The binder covers a patch of strands and loops on a DUF427 domain-containing protein. This surface is rich in tyrosine and tryptophan, with asparagines and a few charged side chains among the rings, so it offers both broad faces to pack against and polar groups to pair with.

The target sequence: MPIARATIDDIVLAESPTWETVEGNVYFPPTAIQDKSLFVPTDLSTYCPWKGDAAYYSVVIGEKTIPNAAWYYPKPYDAASNIKDHVAFYTNKVNVSVEE

The starting binder, an antibody Fv: VH: QVQLVQSGAEVKKPGSSVKVSCKASGGTFSNYFIHWVRQAPGQGLEWIGRIDPQNGDTNYNQKFKGRATITADKSTSTAYMELSSLRSEDTAVYYCARLLDGPGPYDAYWGQGTLVTVSS VL: QIQLTQSPSSLSASVGDRVTITCSASSSISHLYWYQQKPGKAPKAWIYFTDNLQSGVPSRFSGSGSGTDYTLTISSLQPEDFATYYCQQYSEYSSTFGGGTKVEIK

Predicted structure:
């Protein structure tokens, strides 16, 4: 049974047997987030014509802050409703894998 | 995968207009902004403007406001850029493109370019 | 409208050299994009969201920066890296390009 996992070093940020893949990005359901206290909302917003406005989190582990390491769509357009509140990560900053 | 195919090269006289077409295939036309960028010979890239094909909303580089008009036709998956009151300094290769403009990752796509030559 | 100033406008370097290209914004931005263009061809997306390499971009390339100051670095220049590099910003549904940096191999 495949499991999607997002990690930094040995810290598991997200883990789920269910996820969405959109444009090559793994989108973790909000229930997959292991410790919400590590995710700090930021002021950054970007726009996609078919998904809507993306909001961002920085990831904080101990004293280390990884700015704007993750994004999500809180109010997606209908075509992207399947990823509402799902969290995606920049893979140069966060290791994202799917393990069989 | 998205491909952007532009209309052919044009030779225009000063004071006239040109309309360049950009047909998208291999994806959903209205999912991305279509941008227009030009490059004069030996010069850098210059953003002209973009259109949201979903609703026709546009935004333009201030330099081109009043002269550039960008439109899109969802039924033919085609975007257009019209530039009026042409001058010799408007001689350039004109590109349509899906630029990097969001969180990513995704592929950016450029049309092959359309040479517009303005000469008397 | 945010202006981007690239420097240098051109440079010559030897194979194996470390090359650094800068892009300065007229006001603070959150992220930046980079394109590579070879003569006679359309530009290619190279680096997205400041420091993420597009698929197929060699790992000798890197991006960094924040606020108004951004860089593209080539750790060990190769002959195929001869090109012009452009920075691009996108904010408020508008875009701007830097003036470009031409990299020539000695």
């Amino acid at each position: 049974m495949p499991i999607a996992r997002a990690t930094i070093d040995d810290i598991v940020l997200a883990e789920s047997p269910t996820w969405e893949t959109v444009e090559g990005n793994v989108y973790f359901p909000p229930t997959a987030i292991q410790d919400k206290s590590l995710f700090v909302p930021t002021d950054l917003s970007t726009y996609c014509p078919w998904k809507g406005d993306a909001a961002y989190y920085s990831v904080v582990i101990g004293e280390k802050t990884i700015p704007n390491a993750a994004w999500y769509y809180p109010k997606p357009y209908d075509a992207a409703s399947n990823i509402k509140d799902h969290v995606a990560f920049y893979t140069n900053k966060v290791n994202v894998s799917v393990e069989e | 995968q998205v491909q952007l195919v532009q209309s052919g090269a044009e030779v225009k006289k000063p004071g006239s207009s040109v309309k360049v077409s950009c047909k998208a295939s291999g994806g959903t036309f209205s999912n991305y902004f279509i941008h227009w960028v030009r490059q004069a010979p030996g010069q850098g890239l210059e953003w002209i403007g973009r259109i949201d094909p979903q609703n026709g909303d546009t935004n333009y580089n201030q330099k081109f406001k009043g002269r550039a008009t960008i439109t899109a036709d969802k039924s033919t998956s085609t975007a257009y850029m019209e530039l009026s009151s042409l001058r010799s300094e408007d001689t350039a290769v004109y590109y349509c493109a899906r630029l990097l403009d969001g969180p990513g990752p995704y592929d950016a796509y450029w049309g092959q370019g359309t040479l517009v030559t303005v000469s008397s | 409208q945010i202006q981007l100033t690239q420097s240098p406008s051109s440079l010559s370097a030897s194979v194996g050299d470390r090359v650094t290209i800068t892009c300065s914004a007229s006001s603070s931005i959150s992220h930046l994009y980079w394109y590579q263009q070879k003569p006679g061809k359309a530009p290619k997306a190279w680096i997205y969201f400041t420091d993420n390499l597009q698929s197929g971009v060699p790992s000798r390339f890197s991006g960094s920066g924040s606020g108004t100051d951004y860089t593209l670095t080539i750790s060990s220049l190769q002959p195929e890296d001869f090109a012009t590099y452009y920075c691009q910003q996108y904010s408020e549904y508008s875009s701007t390009f830097g003036g470009g940096t031409k990299v020539e191999i000695k």

Binder residues carry the prefix VH or VL, and numbering runs sequentially along each chain rather than by an antibody scheme. All structures and binding outcomes here are computed predictions, not measurements. Each candidate is made from the template, the best design so far, and compared with it.

Should we expect VL D51Y to boost binding?

Result: No, expect a decline. In CDR-L2, VL Asp51 hydrogen-bonds to target Asn92 through both backbone and side chain. The candidate cannot be placed on the target with confidence, so we can only infer that a bulky, neutral ring is a poor substitute for the short carboxylate.

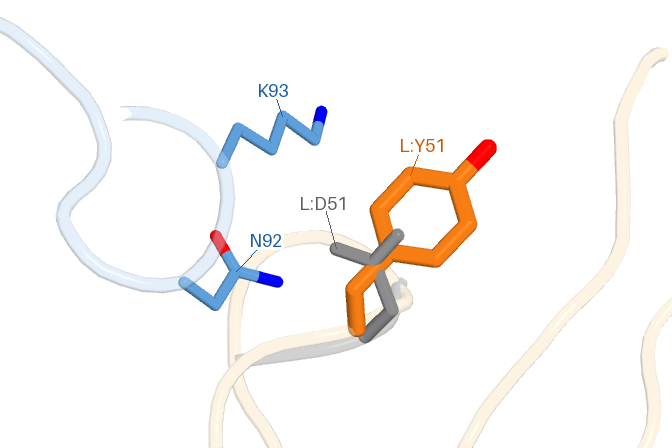
VL D51Y laid onto the template's pose, with the old side chain gray, the new one orange, and target Asn92 and Lys93 blue. Dashes in these pictures mark polar contacts in a single prediction; some don't hold up in repeat predictions, and the text doesn't count them.

Would VL N52T make the binder better?

Result: Probably not; it looks worse. VL Asn52, next along the same loop, rests against target Tyr90 and hydrogen-bonds to target Asn92. No reliable complex emerges with threonine, which is polar too but branches near the backbone and may lack the amide's reach.

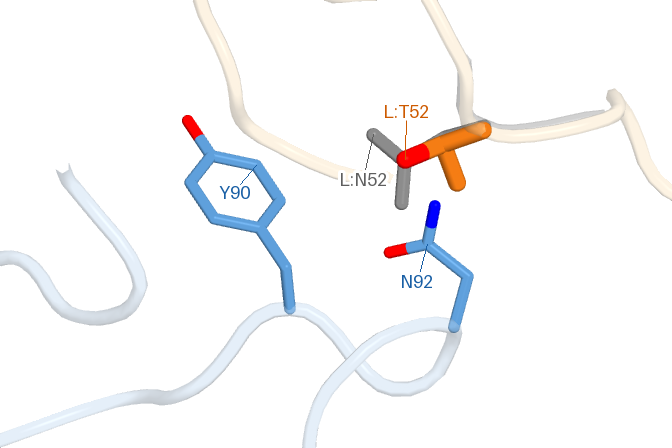
VL N52T laid onto the template's pose, beside target Tyr90 and Asn92.

If we make VH Y32Q, do we lose affinity?

Result: Yes, predicted affinity falls. VH Tyr32 in CDR-H1 hydrogen-bonds to target Glu23, while the candidate's binding position is uncertain. Glutamine can also donate hydrogen bonds, so the missing ingredient may be the aromatic ring.

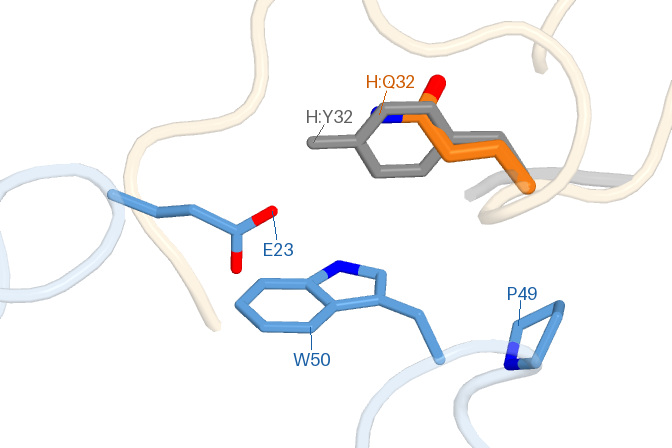
VH Y32Q overlaid on the template's pose, near target Glu23, Pro49 and Trp50.

Is binding to the target preserved in the VH P103M candidate?

Result: No, it is predicted to be reduced. VH Pro103 in CDR-H3 lies against target Trp71, and its backbone hydrogen-bonds to target Tyr90. The methionine version has no dependable pose. A long, flexible side chain may give up both the compact fit and the backbone restraint of proline.

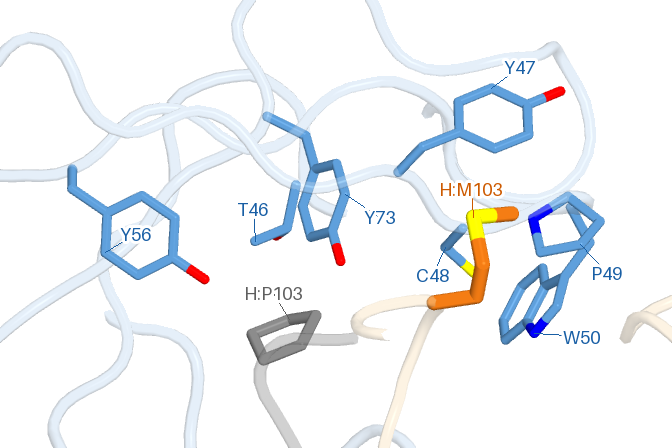
VH P103M laid onto the template's pose, among target residues including Tyr47, Trp50, Tyr56 and Tyr73.

Is VH F33Y together with VL F49Y an upgrade?

Result: No, a predicted downgrade. VH Phe33 in CDR-H1 meets target Tyr47 and Pro49, and VL Phe49 in CDR-L2 nestles among target Leu44, Tyr56 and Tyr90. Each replacement adds a hydroxyl to a packed ring, which can be costly without a polar partner. The resulting complex is uncertain, and this pair cannot tell us which replacement is responsible.

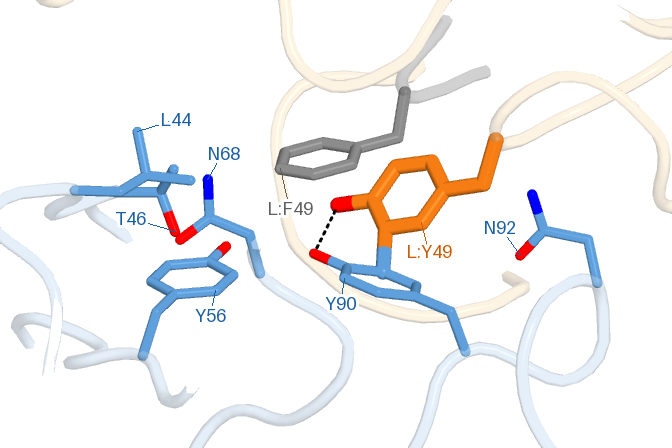
VL F49Y with target residues including Leu44, Tyr56 and Tyr90.

Compared with the template, does the VL F49W version have improved binding?

Result: No, modelled binding declines. Tryptophan keeps the aromatic character but yields no convincing pose. Perhaps the space that phenylalanine fills between target Leu44, Tyr56 and Tyr90 has little room to spare.

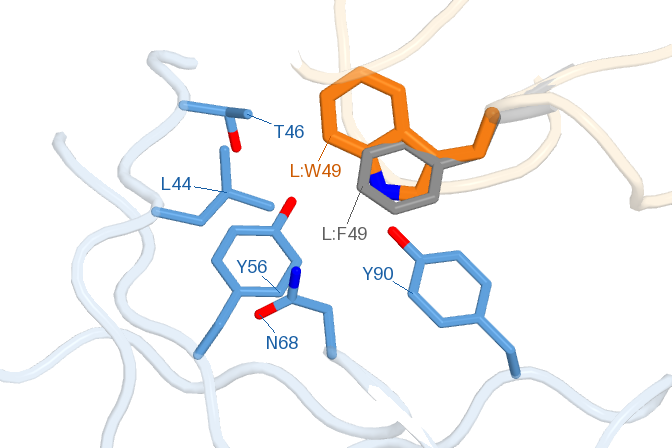
VL F49W overlaid on the template's pose, near target Leu44, Tyr56 and Tyr90.

Should we expect VL F49Y alone to boost binding?

Result: No, a decline is expected, and the packing against target Leu44, Tyr56 and Tyr90 can no longer be traced reliably. Tyrosine and tryptophan both add bulk and a polar group, suggesting a snug, nonpolar site. This replacement could account for the earlier pair's loss, leaving the effect of VH F33Y unknown.

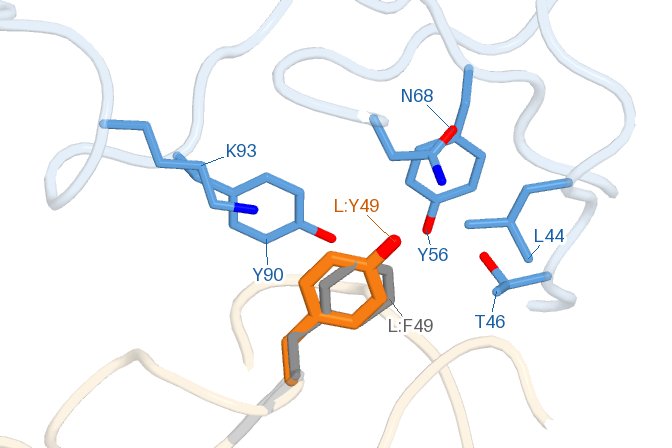
VL F49Y laid onto the template's pose, near target Leu44, Tyr56, Asn68 and Tyr90.

Would VL Y93W make the binder better?

Result: Probably, yes. At this CDR-L3 position, both the old and new rings lie against target Tyr47, and the broader indole may cover it more fully. Elsewhere, VH Tyr32 gains packing against target Trp50, so a small shift across the interface may contribute. This candidate becomes the template.

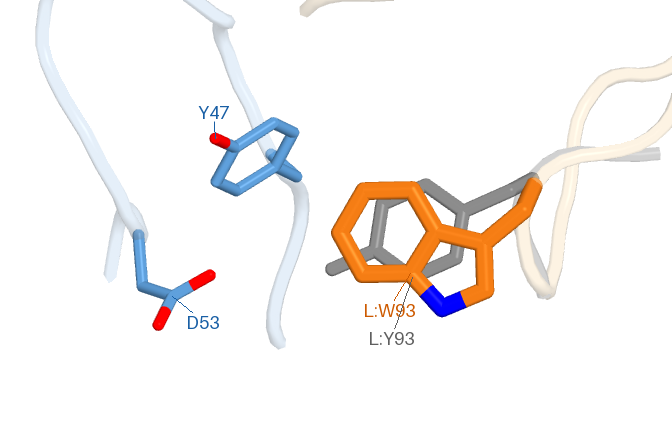
VL Y93W beside target Tyr47 and Asp53.

If we make VH Y32P, do we lose affinity?

Result: Yes, predicted affinity falls sharply. In this template, VH Tyr32 hydrogen-bonds to target Glu23 and Trp50 and also leans on the latter. With proline, no trustworthy arrangement is found. It removes the aromatic ring and the backbone NH, and may distort CDR-H1 as well.

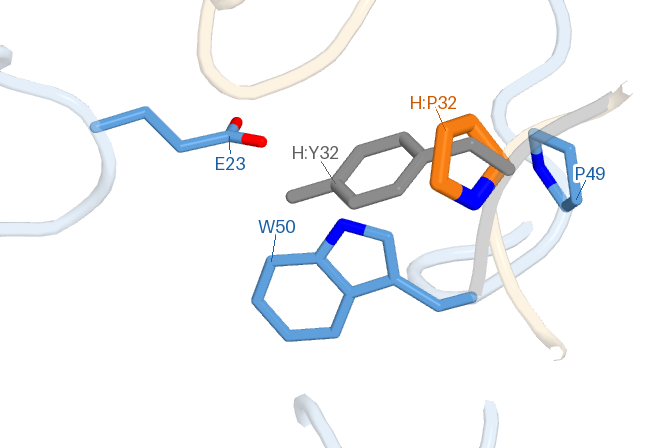
VH Y32P overlaid on the template's pose, near target Glu23, Pro49 and Trp50.

Is binding preserved in the VH N31S candidate?

Result: No, computed binding is greatly reduced. VH Asn31 in CDR-H1 sits against target Trp50. Serine may be too small to maintain that contact, although the candidate's placement is too uncertain to explain so large a loss.

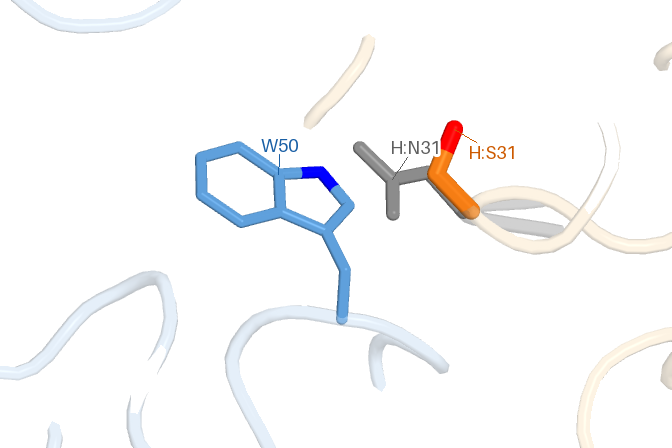
VH N31S laid onto the template's pose, beside target Trp50.

Is VL E92R an upgrade?

Result: Yes, a predicted upgrade. VL Glu92 in CDR-L3 has no consistent contact, whereas arginine lies along target Tyr47 and forms a salt bridge with target Asp53. Reversing the charge near that acid plausibly explains the gain. The backbone of VH Gly104 also picks up a hydrogen bond to target Asn25, while VL Trp93 loses its packing with target Tyr47 and VH Pro103 loses its own with target Tyr56. The template now carries VL E92R and Y93W.

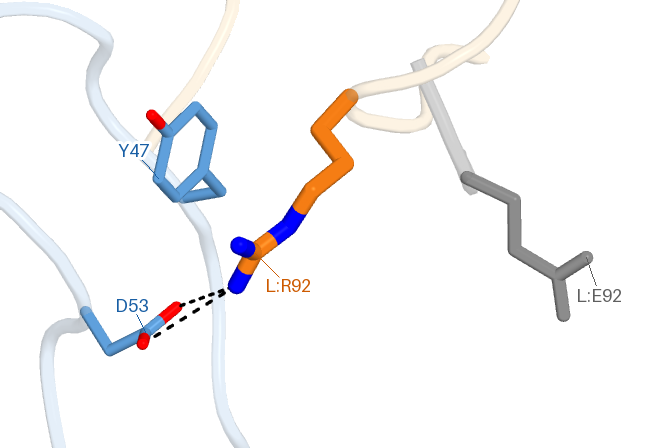
VL E92R with target Tyr47 and Asp53, the old binder laid onto the new pose.

Compared with the template, does the VH Y32F version have improved binding?

Result: No, predicted binding is on a par, and the template keeps tyrosine. Phenylalanine gives up the hydrogen bond to target Glu23 and the packing with target Trp50, and only grazes target Pro49. The contacts do not explain this tolerance. Given the glutamine and proline results, the ring seems to matter more than the hydroxyl, perhaps by supporting the loop.

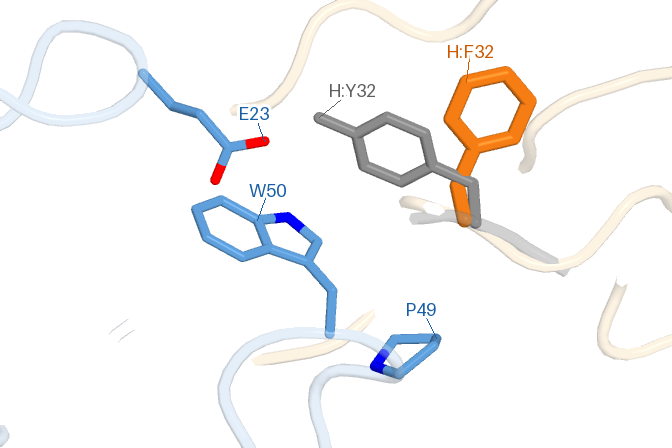
VH Y32F with target Glu23, Pro49 and Trp50.

Should we expect VH P103V together with VL F49Y to boost binding?

Result: No, expect a steep decline. The pair alters the proline that meets target Trp71 and Tyr90 and the phenylalanine among target Leu44, Tyr56 and Tyr90, leaving no well-defined complex. VL F49Y is unfavorable by itself on the starting design. Valine may add to the damage, but its share is not isolated.

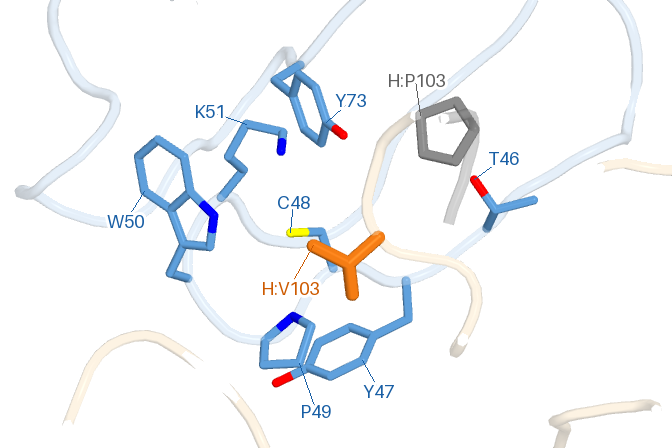
VH P103V overlaid on the template's pose, among target residues including Tyr47, Pro49, Trp50 and Tyr73.

Would VH N31Y together with VH Q54R make the binder better?

Result: Probably, yes. VH Tyr31 keeps the asparagine's contact with target Trp50 and extends to target Ala79. In CDR-H2, VH Gln54 has no steady partner, but arginine hydrogen-bonds to the backbone of target Pro49 and rests on target Tyr77. A broader ring and a longer hydrogen-bond donor could each help, and neither can be credited alone. Both join the template.

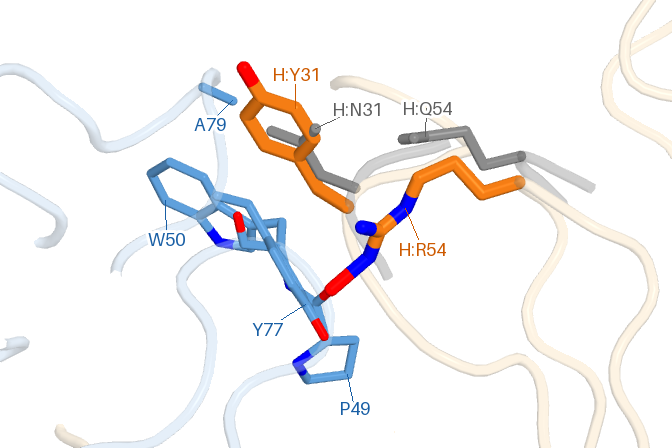
VH N31Y and VH Q54R with target Pro49, Trp50, Tyr77 and Ala79.

If we make VH P105K, do we lose affinity?

Result: No, we are predicted to gain it. VH Pro105 in CDR-H3 packs against target Asn25, whereas lysine makes a backbone hydrogen bond to it. Lysine shows no salt bridge, so the benefit may come from freeing the backbone.

Other contacts rearrange. VH Tyr32 gains packing and a renewed hydrogen bond with target Glu23, while VH Arg98 loses its salt bridge to that residue. VH Pro103 reaches target Ala54 but gives up its backbone bond to target Tyr90, and VH Gly104 loses its bond to target Asn25. This candidate becomes the template.

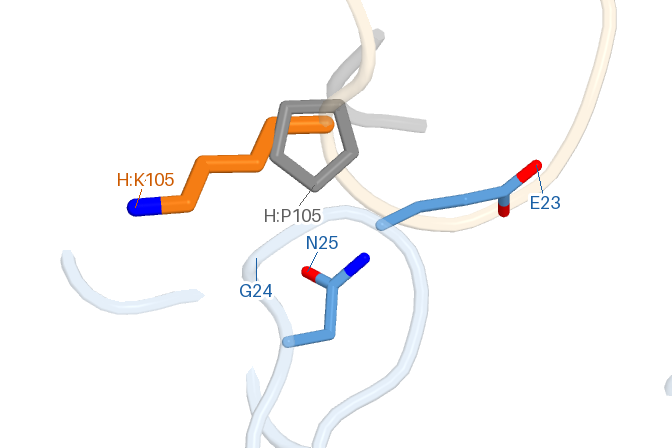
VH P105K with target Glu23, Gly24 and Asn25.

Is binding preserved in the VL D51Q candidate?

Result: No, modelled binding is reduced. In this template, VL Asp51 has a salt bridge to target Lys93 as well as its hydrogen bonding to target Asn92. Glutamine only brushes them. Contacts also shift elsewhere: for example, VL Phe49 gains target Thr46, while VH Arg54 loses target Tyr77. Together with the tyrosine result, this suggests that the site prefers a short, negatively charged side chain.

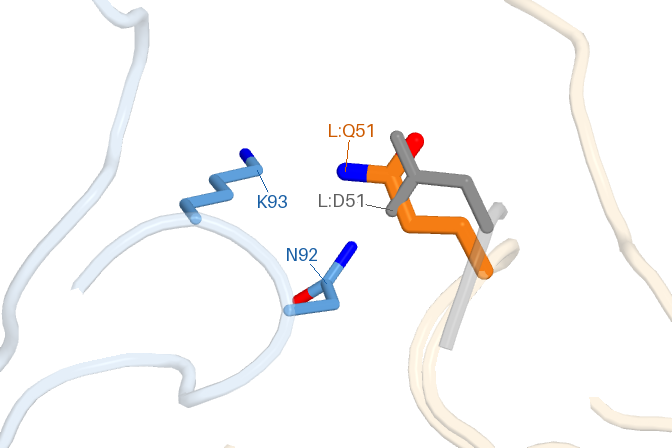
VL D51Q beside target Asn92 and Lys93.

Is VH Y32H together with VH P103I an upgrade?

Result: No, a computed downgrade. Where tyrosine engages target Glu23 and Trp50, histidine makes only glancing contact with them and with target Pro49. Isoleucine retains target Trp71 and gains a backbone hydrogen bond to target Tyr90, but loses target Ala54. The backbone bond from VH Gly104 to target Tyr90 also goes, as does VL Phe49's contact with target Asn68. Either replacement, or both, could be responsible.

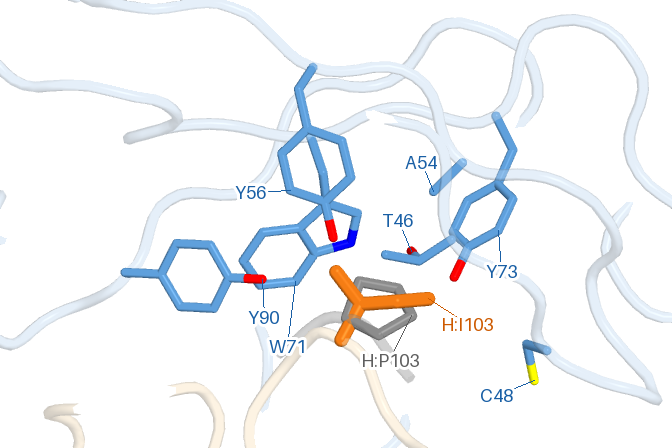
VH P103I among target residues including Ala54, Trp71 and Tyr90.

Compared with the template, does the VH P103L version have improved binding?

Result: No, predicted binding declines greatly. Leucine still meets target Trp71 but no longer target Ala54. VH Gly104 loses its bond to target Tyr90, and packing disappears between VH Tyr32 and target Glu23 and between VL Phe49 and target Asn68. A new hydrogen bond between the backbones of VH Tyr31 and target Trp50 does not compensate. As with methionine, the likely lesson is that a compact, rigid proline holds CDR-H3 in a shape that fits.

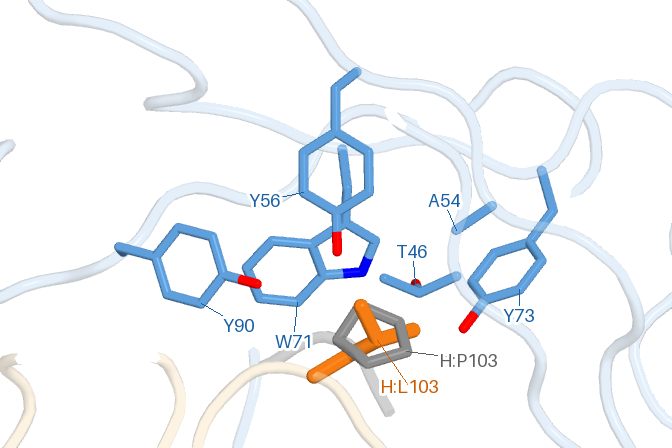
VH P103L among target residues including Ala54, Tyr56, Trp71 and Tyr90.

The best design overall carries VH N31Y, Q54R and P105K with VL E92R and Y93W. It has a confidently modelled interface and is predicted to bind far better than the start.

Its sequence: VH: QVQLVQSGAEVKKPGSSVKVSCKASGGTFSYYFIHWVRQAPGQGLEWIGRIDPRNGDTNYNQKFKGRATITADKSTSTAYMELSSLRSEDTAVYYCARLLDGPGKYDAYWGQGTLVTVSS VL: QIQLTQSPSSLSASVGDRVTITCSASSSISHLYWYQQKPGKAPKAWIYFTDNLQSGVPSRFSGSGSGTDYTLTISSLQPEDFATYYCQQYSRWSSTFGGGTKVEIK

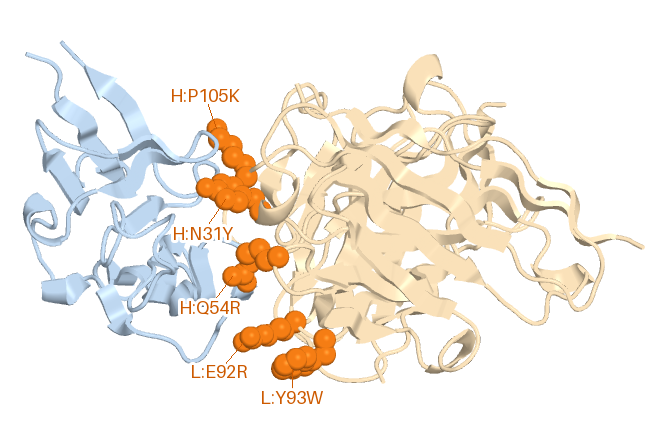
The whole final complex, with the target pale blue, the binder pale orange, and side chains that differ from the start as orange spheres.

What, then, does this target want from a binder? The predictions favor rings against its aromatic surface: tyrosine at VH 31 by target Trp50, tyrosine or phenylalanine at VH 32, and phenylalanine at VL 49 among target Leu44, Tyr56 and Tyr90. VH Phe33 covers target Tyr47 and Pro49, though it is never varied alone. Tryptophan is favored over tyrosine at VL 93, but its direct contact does not persist once VL Arg92 is present.

Among polar contacts, they favor arginine at VL 92 for target Asp53, aspartate at VL 51 for target Asn92 and Lys93, and asparagine at VL 52 for target Asn92. Arginine at VH 54 reaches target Tyr47, Pro49 and Tyr77, with its benefit seen only jointly with VH Tyr31. In CDR-H3, they favor proline at VH 103 against target Ala54 and Trp71, followed by VH Gly104 and Lys105, whose backbones bond to target Tyr90 and Asn25 respectively.

The predictions argue against shrinking VH 31 to serine, removing the aromatic ring at VH 32, putting a longer aliphatic side chain at VH 103, enlarging VL 49, neutralizing VL 51, or shortening VL 52 to threonine.